Student: The target is UPF0237 protein C815_00485, from the Terrabacteria group, with the sequence: MKAVITVVGSDRVGILAMIANACATHNVNVLDVSQTIIDGIFTMTMITDCSQVSDFEKFAANMEVLGTENSLIVRVMNQDIFHAMHTI

The starting design is a 94-residue minibinder: SNLNVTIFANLPLEKDGKKRDLKVKLKVKKGKPIYEISDSTSFKLEKKEQKKAISKIVKDIMKRVEKIEELSKEDILEIKLELIAELLLFLQMN

This is the structural model for those sequences.
Amino acid sequence: MKAVITVVGSDRVGILAMIANACATHNVNVLDVSQTIIDGIFTMTMITDCSQVSDFEKFAANMEVLGTENSLIVRVMNQDIFHAMHTI
Amino acid sequence: SNLNVTIFANLPLEKDGKKRDLKVKLKVKKGKPIYEISDSTSFKLEKKEQKKAISKIVKDIMKRVEKIEELSKEDILEIKLELIAELLLFLQMN
């Protein structure tokens, strides 16, 4: 199962390290990382392998809370379920 | 006062003779803003093209959001961040 993680915020210091560490803690493997600045705002998109996650919804909630605690908008979406819904 | 503002933006895109029409509806009301994003076709954008498209439509929408007197600077920044986040997710998934 693959998931897309998006991170948006006005401060970029330590964001990649923080998110990657949280992924490792939840047995989530990071497959691809893309970072850029859009209109002065830091953005990061990660493709992850969540096949070893015991509770995906809890992982997603924990990541979003981590974002809120650090003044970031973090979104987690199951890529495989999303694609299946849109191709039917 | 009861804030209730709806903002529409439309960004026509063209690639290799194919046309795509990226549409955003933003409802700014009491409570959390609501974002609706759609388009008229499904040709994919490369990451560089995504960045350019997001920048254009965000600038258009934020010019109007900034004029809403009921919104603080913090509210305006939060709307901008959320708008970028929703657009990134939409374009990555579509």

How does it sit on the target?

Tutor: Its second helix lies across the target's strands, where binder Leu81, Ile84, Ala85 and Leu89 cover a hydrophobic surface that includes target Val4, Val8, Ile41, Ile73 and Met77. The binder's C-terminus reaches target Phe82, while lysines from both helices meet the target stretch from Asp32 to Asp39. All structures and outcomes here are computed, and none is confirmed by experiment.

Student: Binder Lys80 forms a salt bridge with target Asp39, hydrogen-bonds to its backbone and rests against target Ile41. What does lysine 80 to histidine do?

Tutor: Predicted binding is far weaker, and the mutant cannot be placed reliably on the target. Histidine is shorter and mostly uncharged, so it may be a poor partner for that acidic loop.

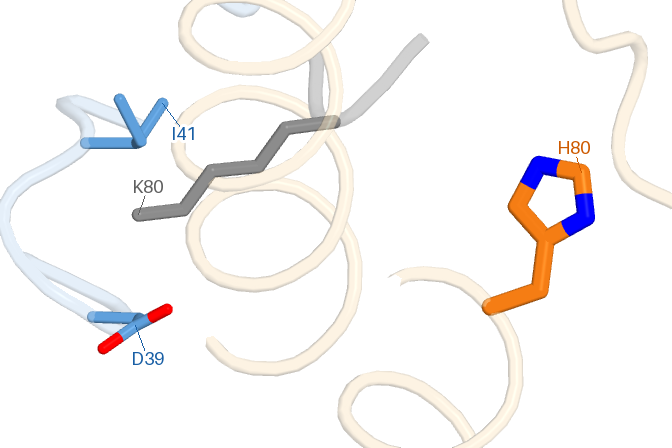
Lysine 80 to histidine, overlaid on the earlier pose, with the old side chain gray, the new one orange, and target Asp39 and Ile41 blue. Throughout, dashed lines are the polar contacts of just the one model drawn; a bond that most other predictions lack is treated as absent in the text.

Student: What about lysine 80 to leucine together with valine 58 to arginine? Binder Val58 only grazes target Asp39.

Tutor: This is a much poorer predicted binder, again with an uncertain placement. Losing the charge at position 80 is a plausible cause, though the two mutations cannot be separated.

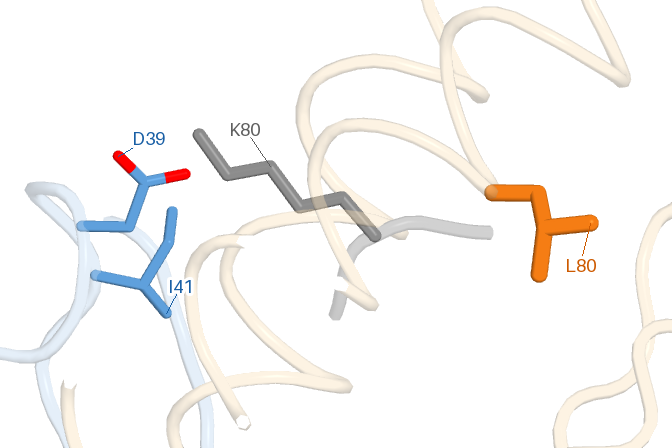
Lysine 80 to leucine, overlaid on the earlier pose beside target Asp39 and Ile41.

Student: Binder Leu81 touches target Val8, Gly9, Ile41 and Ile73, and binder Leu88 touches target Thr43. How does leucine 81 to lysine fare with leucine 88 to threonine?

Tutor: Predicted binding is about the same, so the starting design stays. Lys81 keeps those neighbours except Gly9, and Thr88 meets target Thr6 as well as Thr43. Lysine's long hydrocarbon stem can probably stand in for leucine.

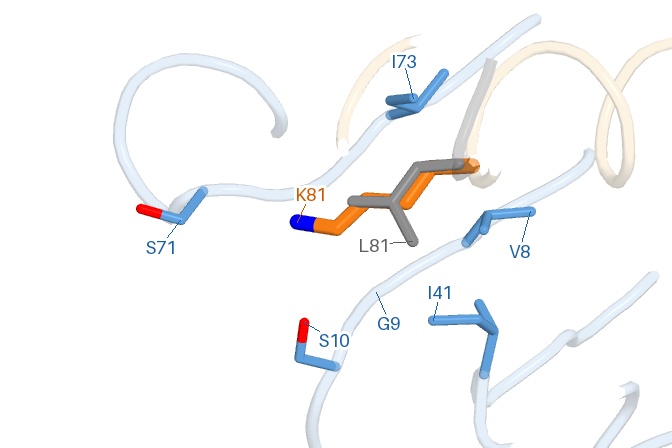
Leucine 81 to lysine among target Val8, Gly9, Ile41 and Ile73.

Student: And lysine 59 to glutamate with alanine 85 to isoleucine? The lysine lies against target Asp39, and the alanine against target Val8.

Tutor: The modelled interface deteriorates. Ile85 reaches target Thr6, Val8 and Arg75, but Glu59 has no lasting contact, and the binder's first helix loses interactions with target Asp32, Ser34 and Thr36. Glutamate may be repelled by Asp39, or the bulkier isoleucine may shift the binder.

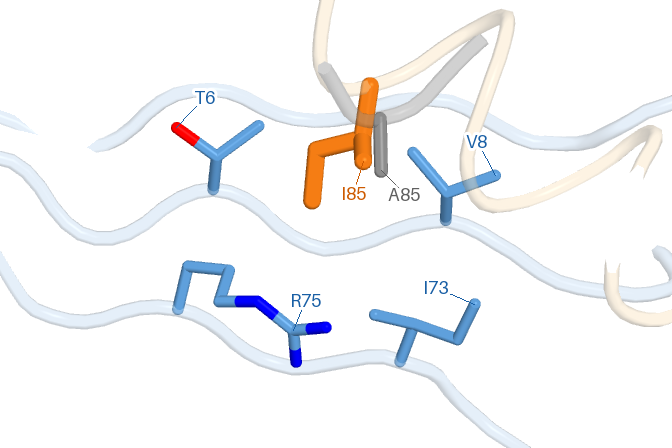
Alanine 85 to isoleucine, with target Thr6, Val8, Ile73 and Arg75.

Student: Binder Lys47 makes a salt bridge to target Asp32 and touches target Ser34. What follows from lysine 47 to threonine?

Tutor: It is predicted to diminish binding sharply, leaving no dependable picture of the complex. Threonine probably lacks the reach and charge that suit this polar patch.

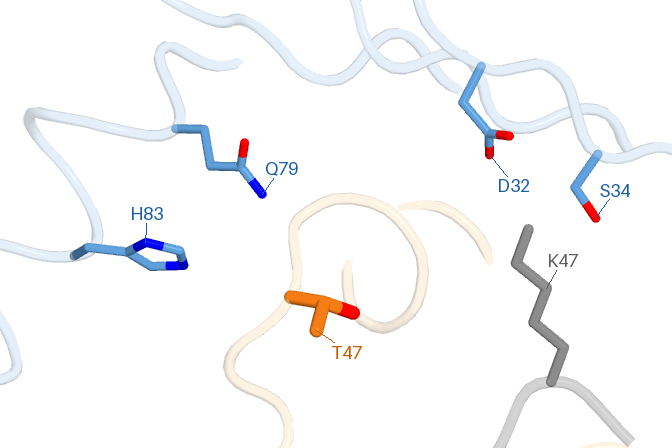
Lysine 47 to threonine, overlaid on the earlier pose, with target residues including Asp32 and Ser34.

Student: Binder Leu89 sits on target Val4 and Met77. What happens with leucine 89 to methionine?

Tutor: Predicted binding is stronger, and this becomes the best design so far. Met89 keeps those partners and adds target Thr6 and Arg75, while binder Leu88 shifts from target Thr43 to Thr6. A longer, flexible side chain seems to spread better across the strands.

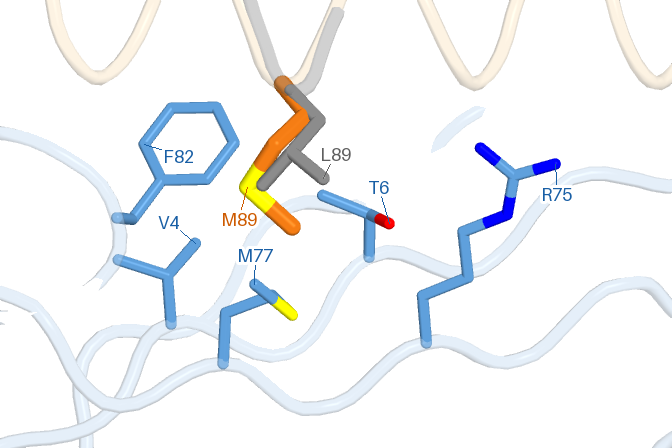
Leucine 89 to methionine, with target Val4, Thr6, Arg75 and Met77.

Student: With Met89 carried forward, what about tyrosine 35 to tryptophan? That binder strand residue has no regular contact with the target.

Tutor: The modelled interface is essentially unchanged, and the mutation is not kept. Tryptophan also finds no partner, presumably because the position is too distant.

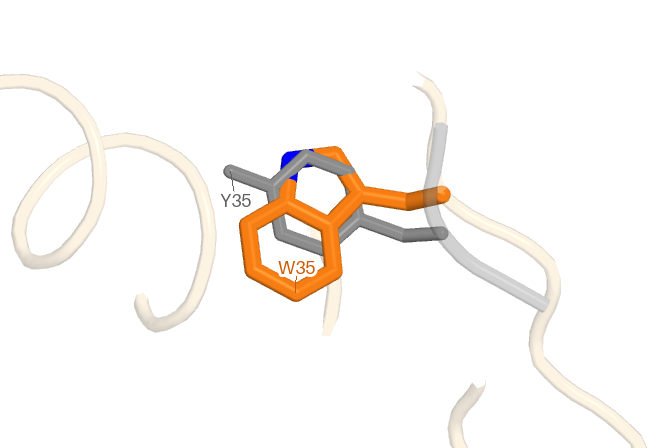
Tyrosine 35 to tryptophan, with no target residue near enough to draw.

Student: Binder Gln92 lies against target Val4 and Thr45. How does glutamine 92 to methionine do?

Tutor: It is an equally good predicted binder, so Gln92 remains. Methionine holds the same contacts and adds target Ile47. Apparently either long side chain can cover this spot, and an extra contact need not bring a gain.

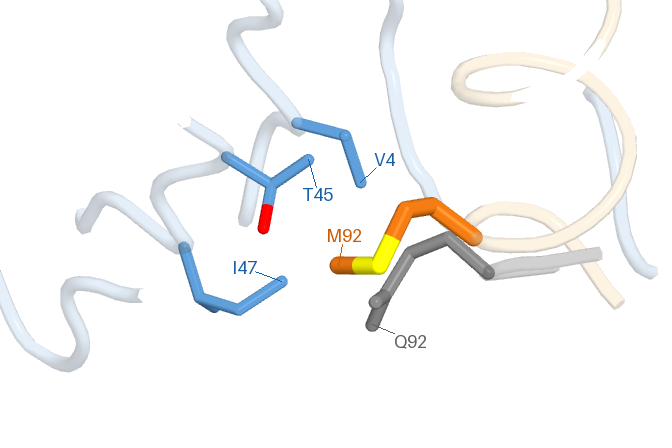
Glutamine 92 to methionine beside target Val4, Thr45 and Ile47.

Student: What about lysine 59 to isoleucine, where the binder leans on target Asp39?

Tutor: Predicted binding holds level, and the lysine stays. Ile59 only brushes Asp39, which suggests that this contact contributes little.

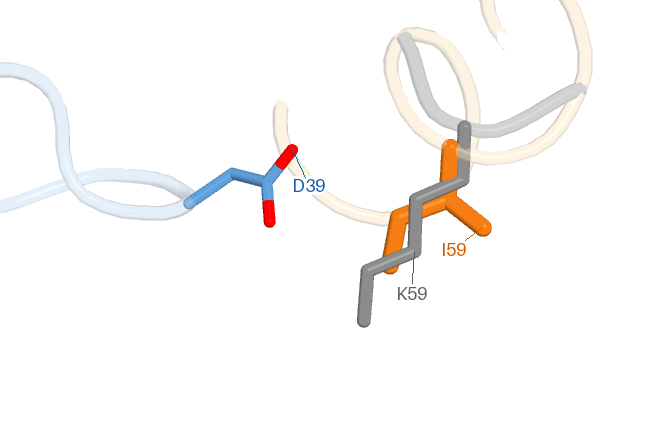
Lysine 59 to isoleucine near target Asp39.

Student: Binder Glu82 rests on target Ile73. What is the effect of glutamate 82 to methionine?

Tutor: The mutant is expected to be a weaker binder. Met82 still touches Ile73, but binder Met89 loses target Val4. The negative charge may have complemented nearby target Arg75, although Glu82 shows no salt bridge to it.

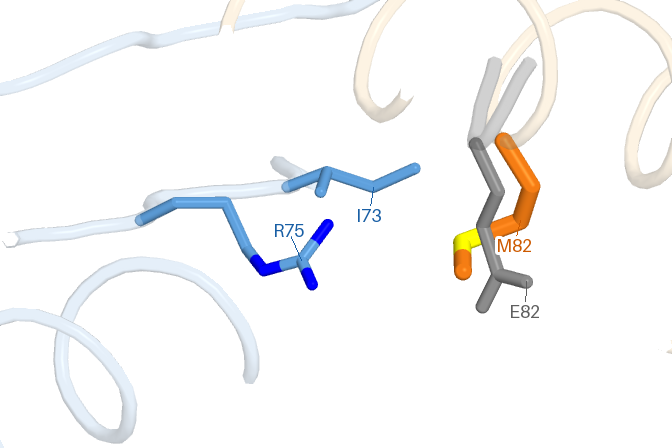
Glutamate 82 to methionine, with target Ile73 and Arg75.

Student: Returning to binder Lys80 and its contacts with target Asp39 and Ile41, what does lysine 80 to arginine give?

Tutor: Predicted binding is about the same, and Lys80 is retained. Yet arginine makes no persistent target contact, so the salt bridge itself appears dispensable. Set beside histidine and leucine, this suggests that a positive charge in the area is what counts.

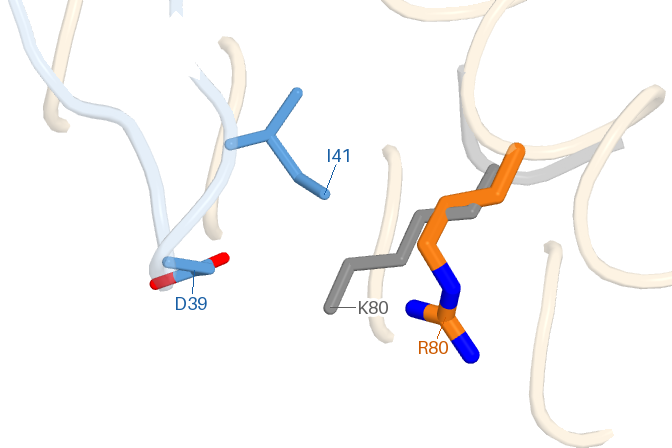
Lysine 80 to arginine, with target Asp39 and Ile41.

Student: Binder Met93 touches target Val4, Gln79 and Phe82, and its backbone hydrogen-bonds to target His83. What about methionine 93 to phenylalanine?

Tutor: The modelled interface neither improves nor deteriorates, so Met93 stays. The ring keeps the packing and adds target Met77, but the hydrogen bond goes, and binder Gln92 loses target Thr45. Gains and losses may cancel.

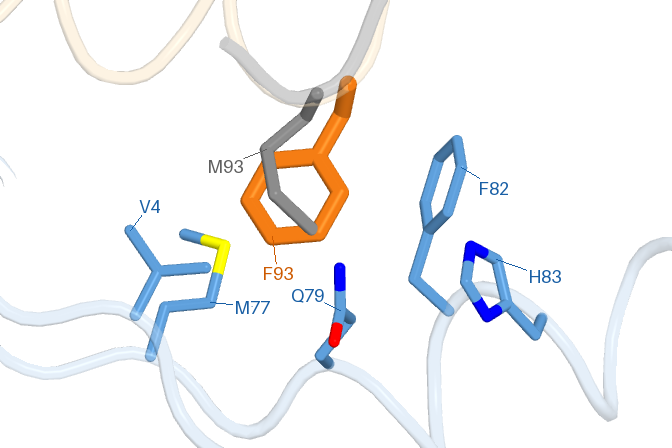
Methionine 93 to phenylalanine among target Val4, Met77, Gln79, Phe82 and His83.

Student: In the best design so far, binder Lys47 touches just target Ser34. How does lysine 47 to methionine fare?

Tutor: Predicted binding is much weaker, with no trustworthy bound arrangement. Methionine has roughly lysine's length but fares like threonine, which points to the charged tip, perhaps through attraction to target Asp32 even without a steady salt bridge.

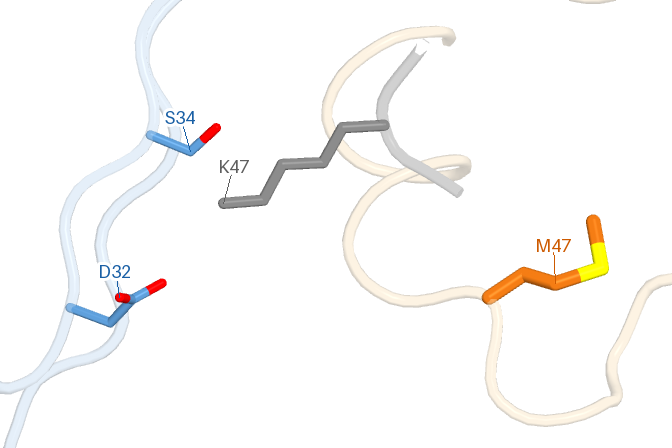
Lysine 47 to methionine, overlaid on the earlier pose near target Asp32 and Ser34.

Student: Binder Phe90 has no consistent partner on the target. What does phenylalanine 90 to valine do?

Tutor: It makes a poorer predicted binder. Val90 scarcely reaches target His86, and among other shifts, binder Met89 loses target Val4 and binder Lys47 loses target Ser34. A small, beta-branched residue is less suited to a helix and may alter how this one sits.

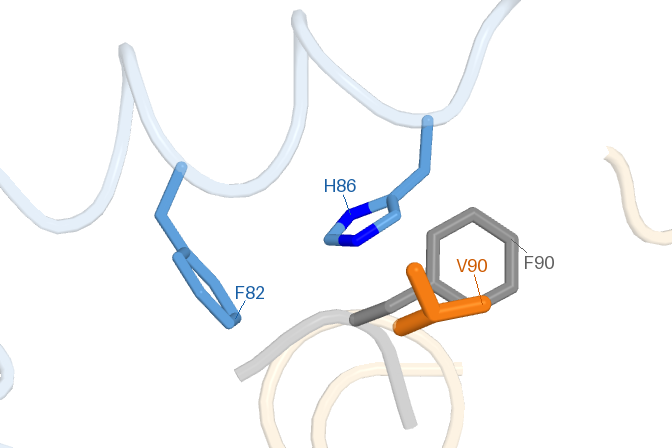
Phenylalanine 90 to valine, with target Phe82 and His86.

Student: And phenylalanine 90 to tryptophan, at that same position?

Tutor: The modelled interface improves, so Trp90 joins Met89 in the best design so far. It lies against target Phe82 and His86. The larger ring probably spans a gap that phenylalanine and valine leave open.

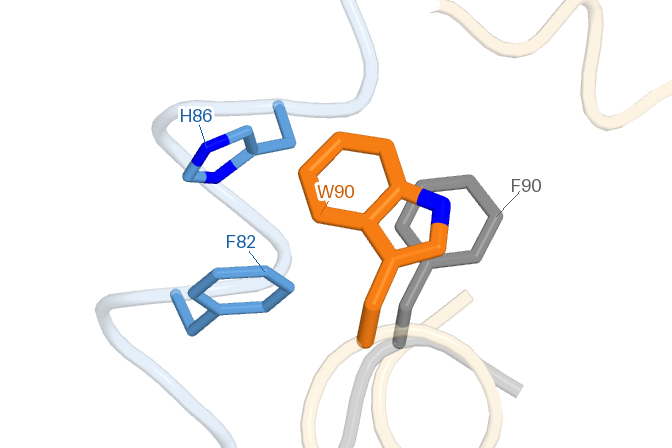
Phenylalanine 90 to tryptophan, with target Phe82 and His86.

Student: Binder Leu88 now touches target Thr6 and Thr43, and binder Met89 covers target Val4, Thr6, Arg75 and Met77. What of leucine 88 to serine with methionine 89 to tryptophan?

Tutor: Together they are predicted to diminish binding greatly. Ser88 only skims target Ile38 and Thr43, while Trp89 gains target Phe82 but gives up Val4 and Arg75. Serine may be too small, tryptophan too bulky, or both.

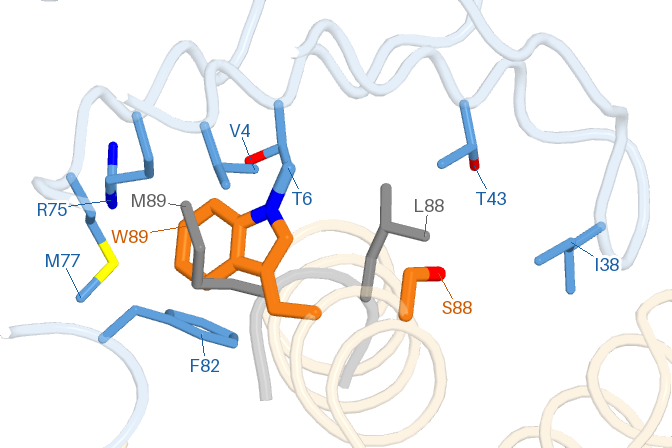
Methionine 89 to tryptophan and leucine 88 to serine, with target Val4, Thr6, Ile38, Thr43, Arg75, Met77 and Phe82.

Student: How about lysine 80 to tyrosine with methionine 89 to serine? These binder positions face target Asp39 and the patch around target Met77, respectively.

Tutor: That mutant is expected to be a far weaker binder, and its position on the target is unresolved. It removes both a positive charge and a hydrophobic side chain, and either loss could be responsible.

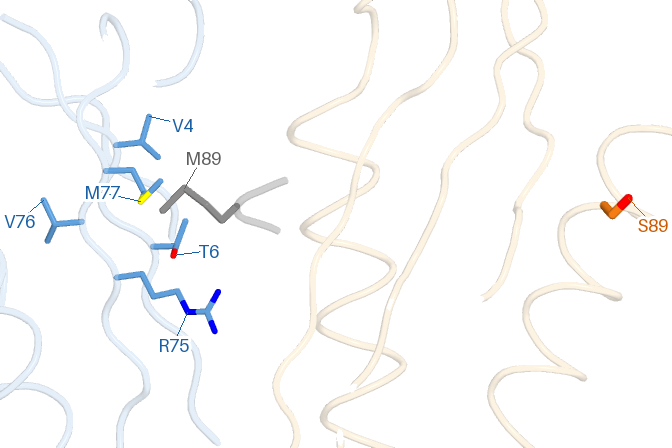
Methionine 89 to serine, overlaid on the earlier pose, with target Val4, Thr6, Arg75 and Met77.

Student: What does methionine 89 to leucine do on its own, given the methionine's contacts with target Val4, Thr6, Arg75 and Met77?

Tutor: Predicted binding is weaker, so Met89 stays. Leucine keeps all of those except Arg75, and binder Glu86 also loses its packing against that arginine. This agrees with the earlier swap in the other direction and suggests that reaching Arg75 is part of methionine's advantage.

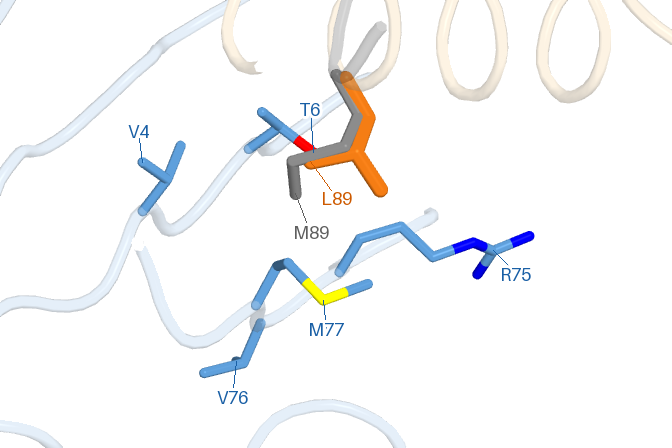
Methionine 89 to leucine, with target Val4, Thr6, Arg75 and Met77.

Student: And aspartate 75 to glutamate with leucine 81 to lysine? Binder Asp75 has no stable target contact, while binder Leu81 now touches target Val8, Gly9 and Ile41.

Tutor: The pair is predicted to boost binding, and both are kept. Lys81 touches the same residues as leucine, and Glu75 still has no target partner, so the contacts do not explain the gain. Glutamate may favor the helix, or lysine may add useful charge near target Asp39. Neither is tested alone, and Lys81 brings no gain when paired with Thr88.

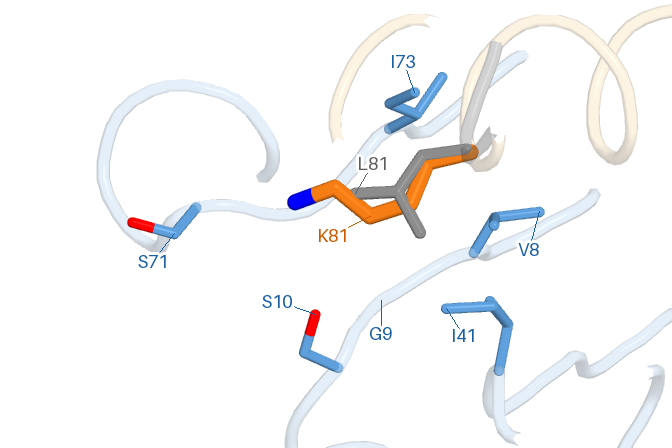
Leucine 81 to lysine, with target residues including Val8, Gly9 and Ile41.

Student: Which design is best overall?

Tutor: The one carrying aspartate 75 to glutamate, leucine 81 to lysine, leucine 89 to methionine and phenylalanine 90 to tryptophan. Its predicted binding is far stronger than that of the starting design, and its interface is modelled with confidence. Its sequence is: SNLNVTIFANLPLEKDGKKRDLKVKLKVKKGKPIYEISDSTSFKLEKKEQKKAISKIVKDIMKRVEKIEELSKEEILEIKKELIAELLMWLQMN

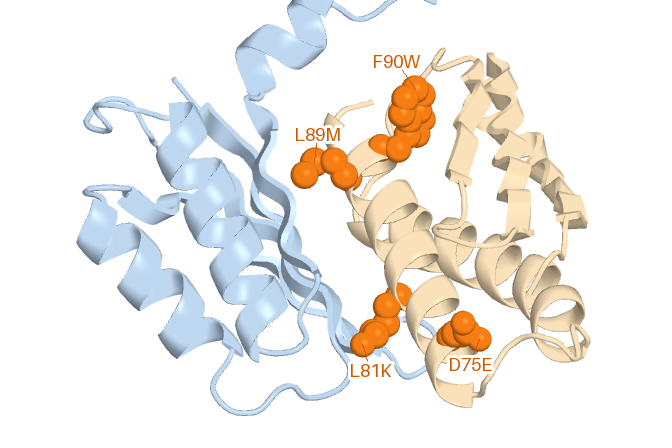
The whole final complex, with the target pale blue, the binder pale orange and the side chains that differ from the start as orange spheres.

Student: So what does this target want from a binder?

Tutor: The predictions favor a helix that lays nonpolar surface across the target's strands. Binder Ile84, Ala85 and the stem of Lys81 cover the area around target Val8, while binder Leu88, Gln92 and Met93 continue over target Thr6, Thr43 and Val4. The clearest preferences are a flexible methionine at binder position 89, reaching from target Val4 to Arg75, and a large aromatic tryptophan at 90, against target Phe82 and His86.

They also favor positive charge near target Asp32 and Asp39, meaning lysine at binder position 47 and lysine or arginine at 80. Binder Lys51 adds hydrogen bonds to target Thr36 and the Ile37 backbone, though no mutant tests it, and glutamate is preferred to methionine at binder position 82.

The predictions argue against uncharged residues at binder positions 47 and 80, and against valine at 90. Less certainly, because these come from paired mutations, they disfavor glutamate at 59, added bulk at 85, serine at 88, and a very small or very large side chain at 89.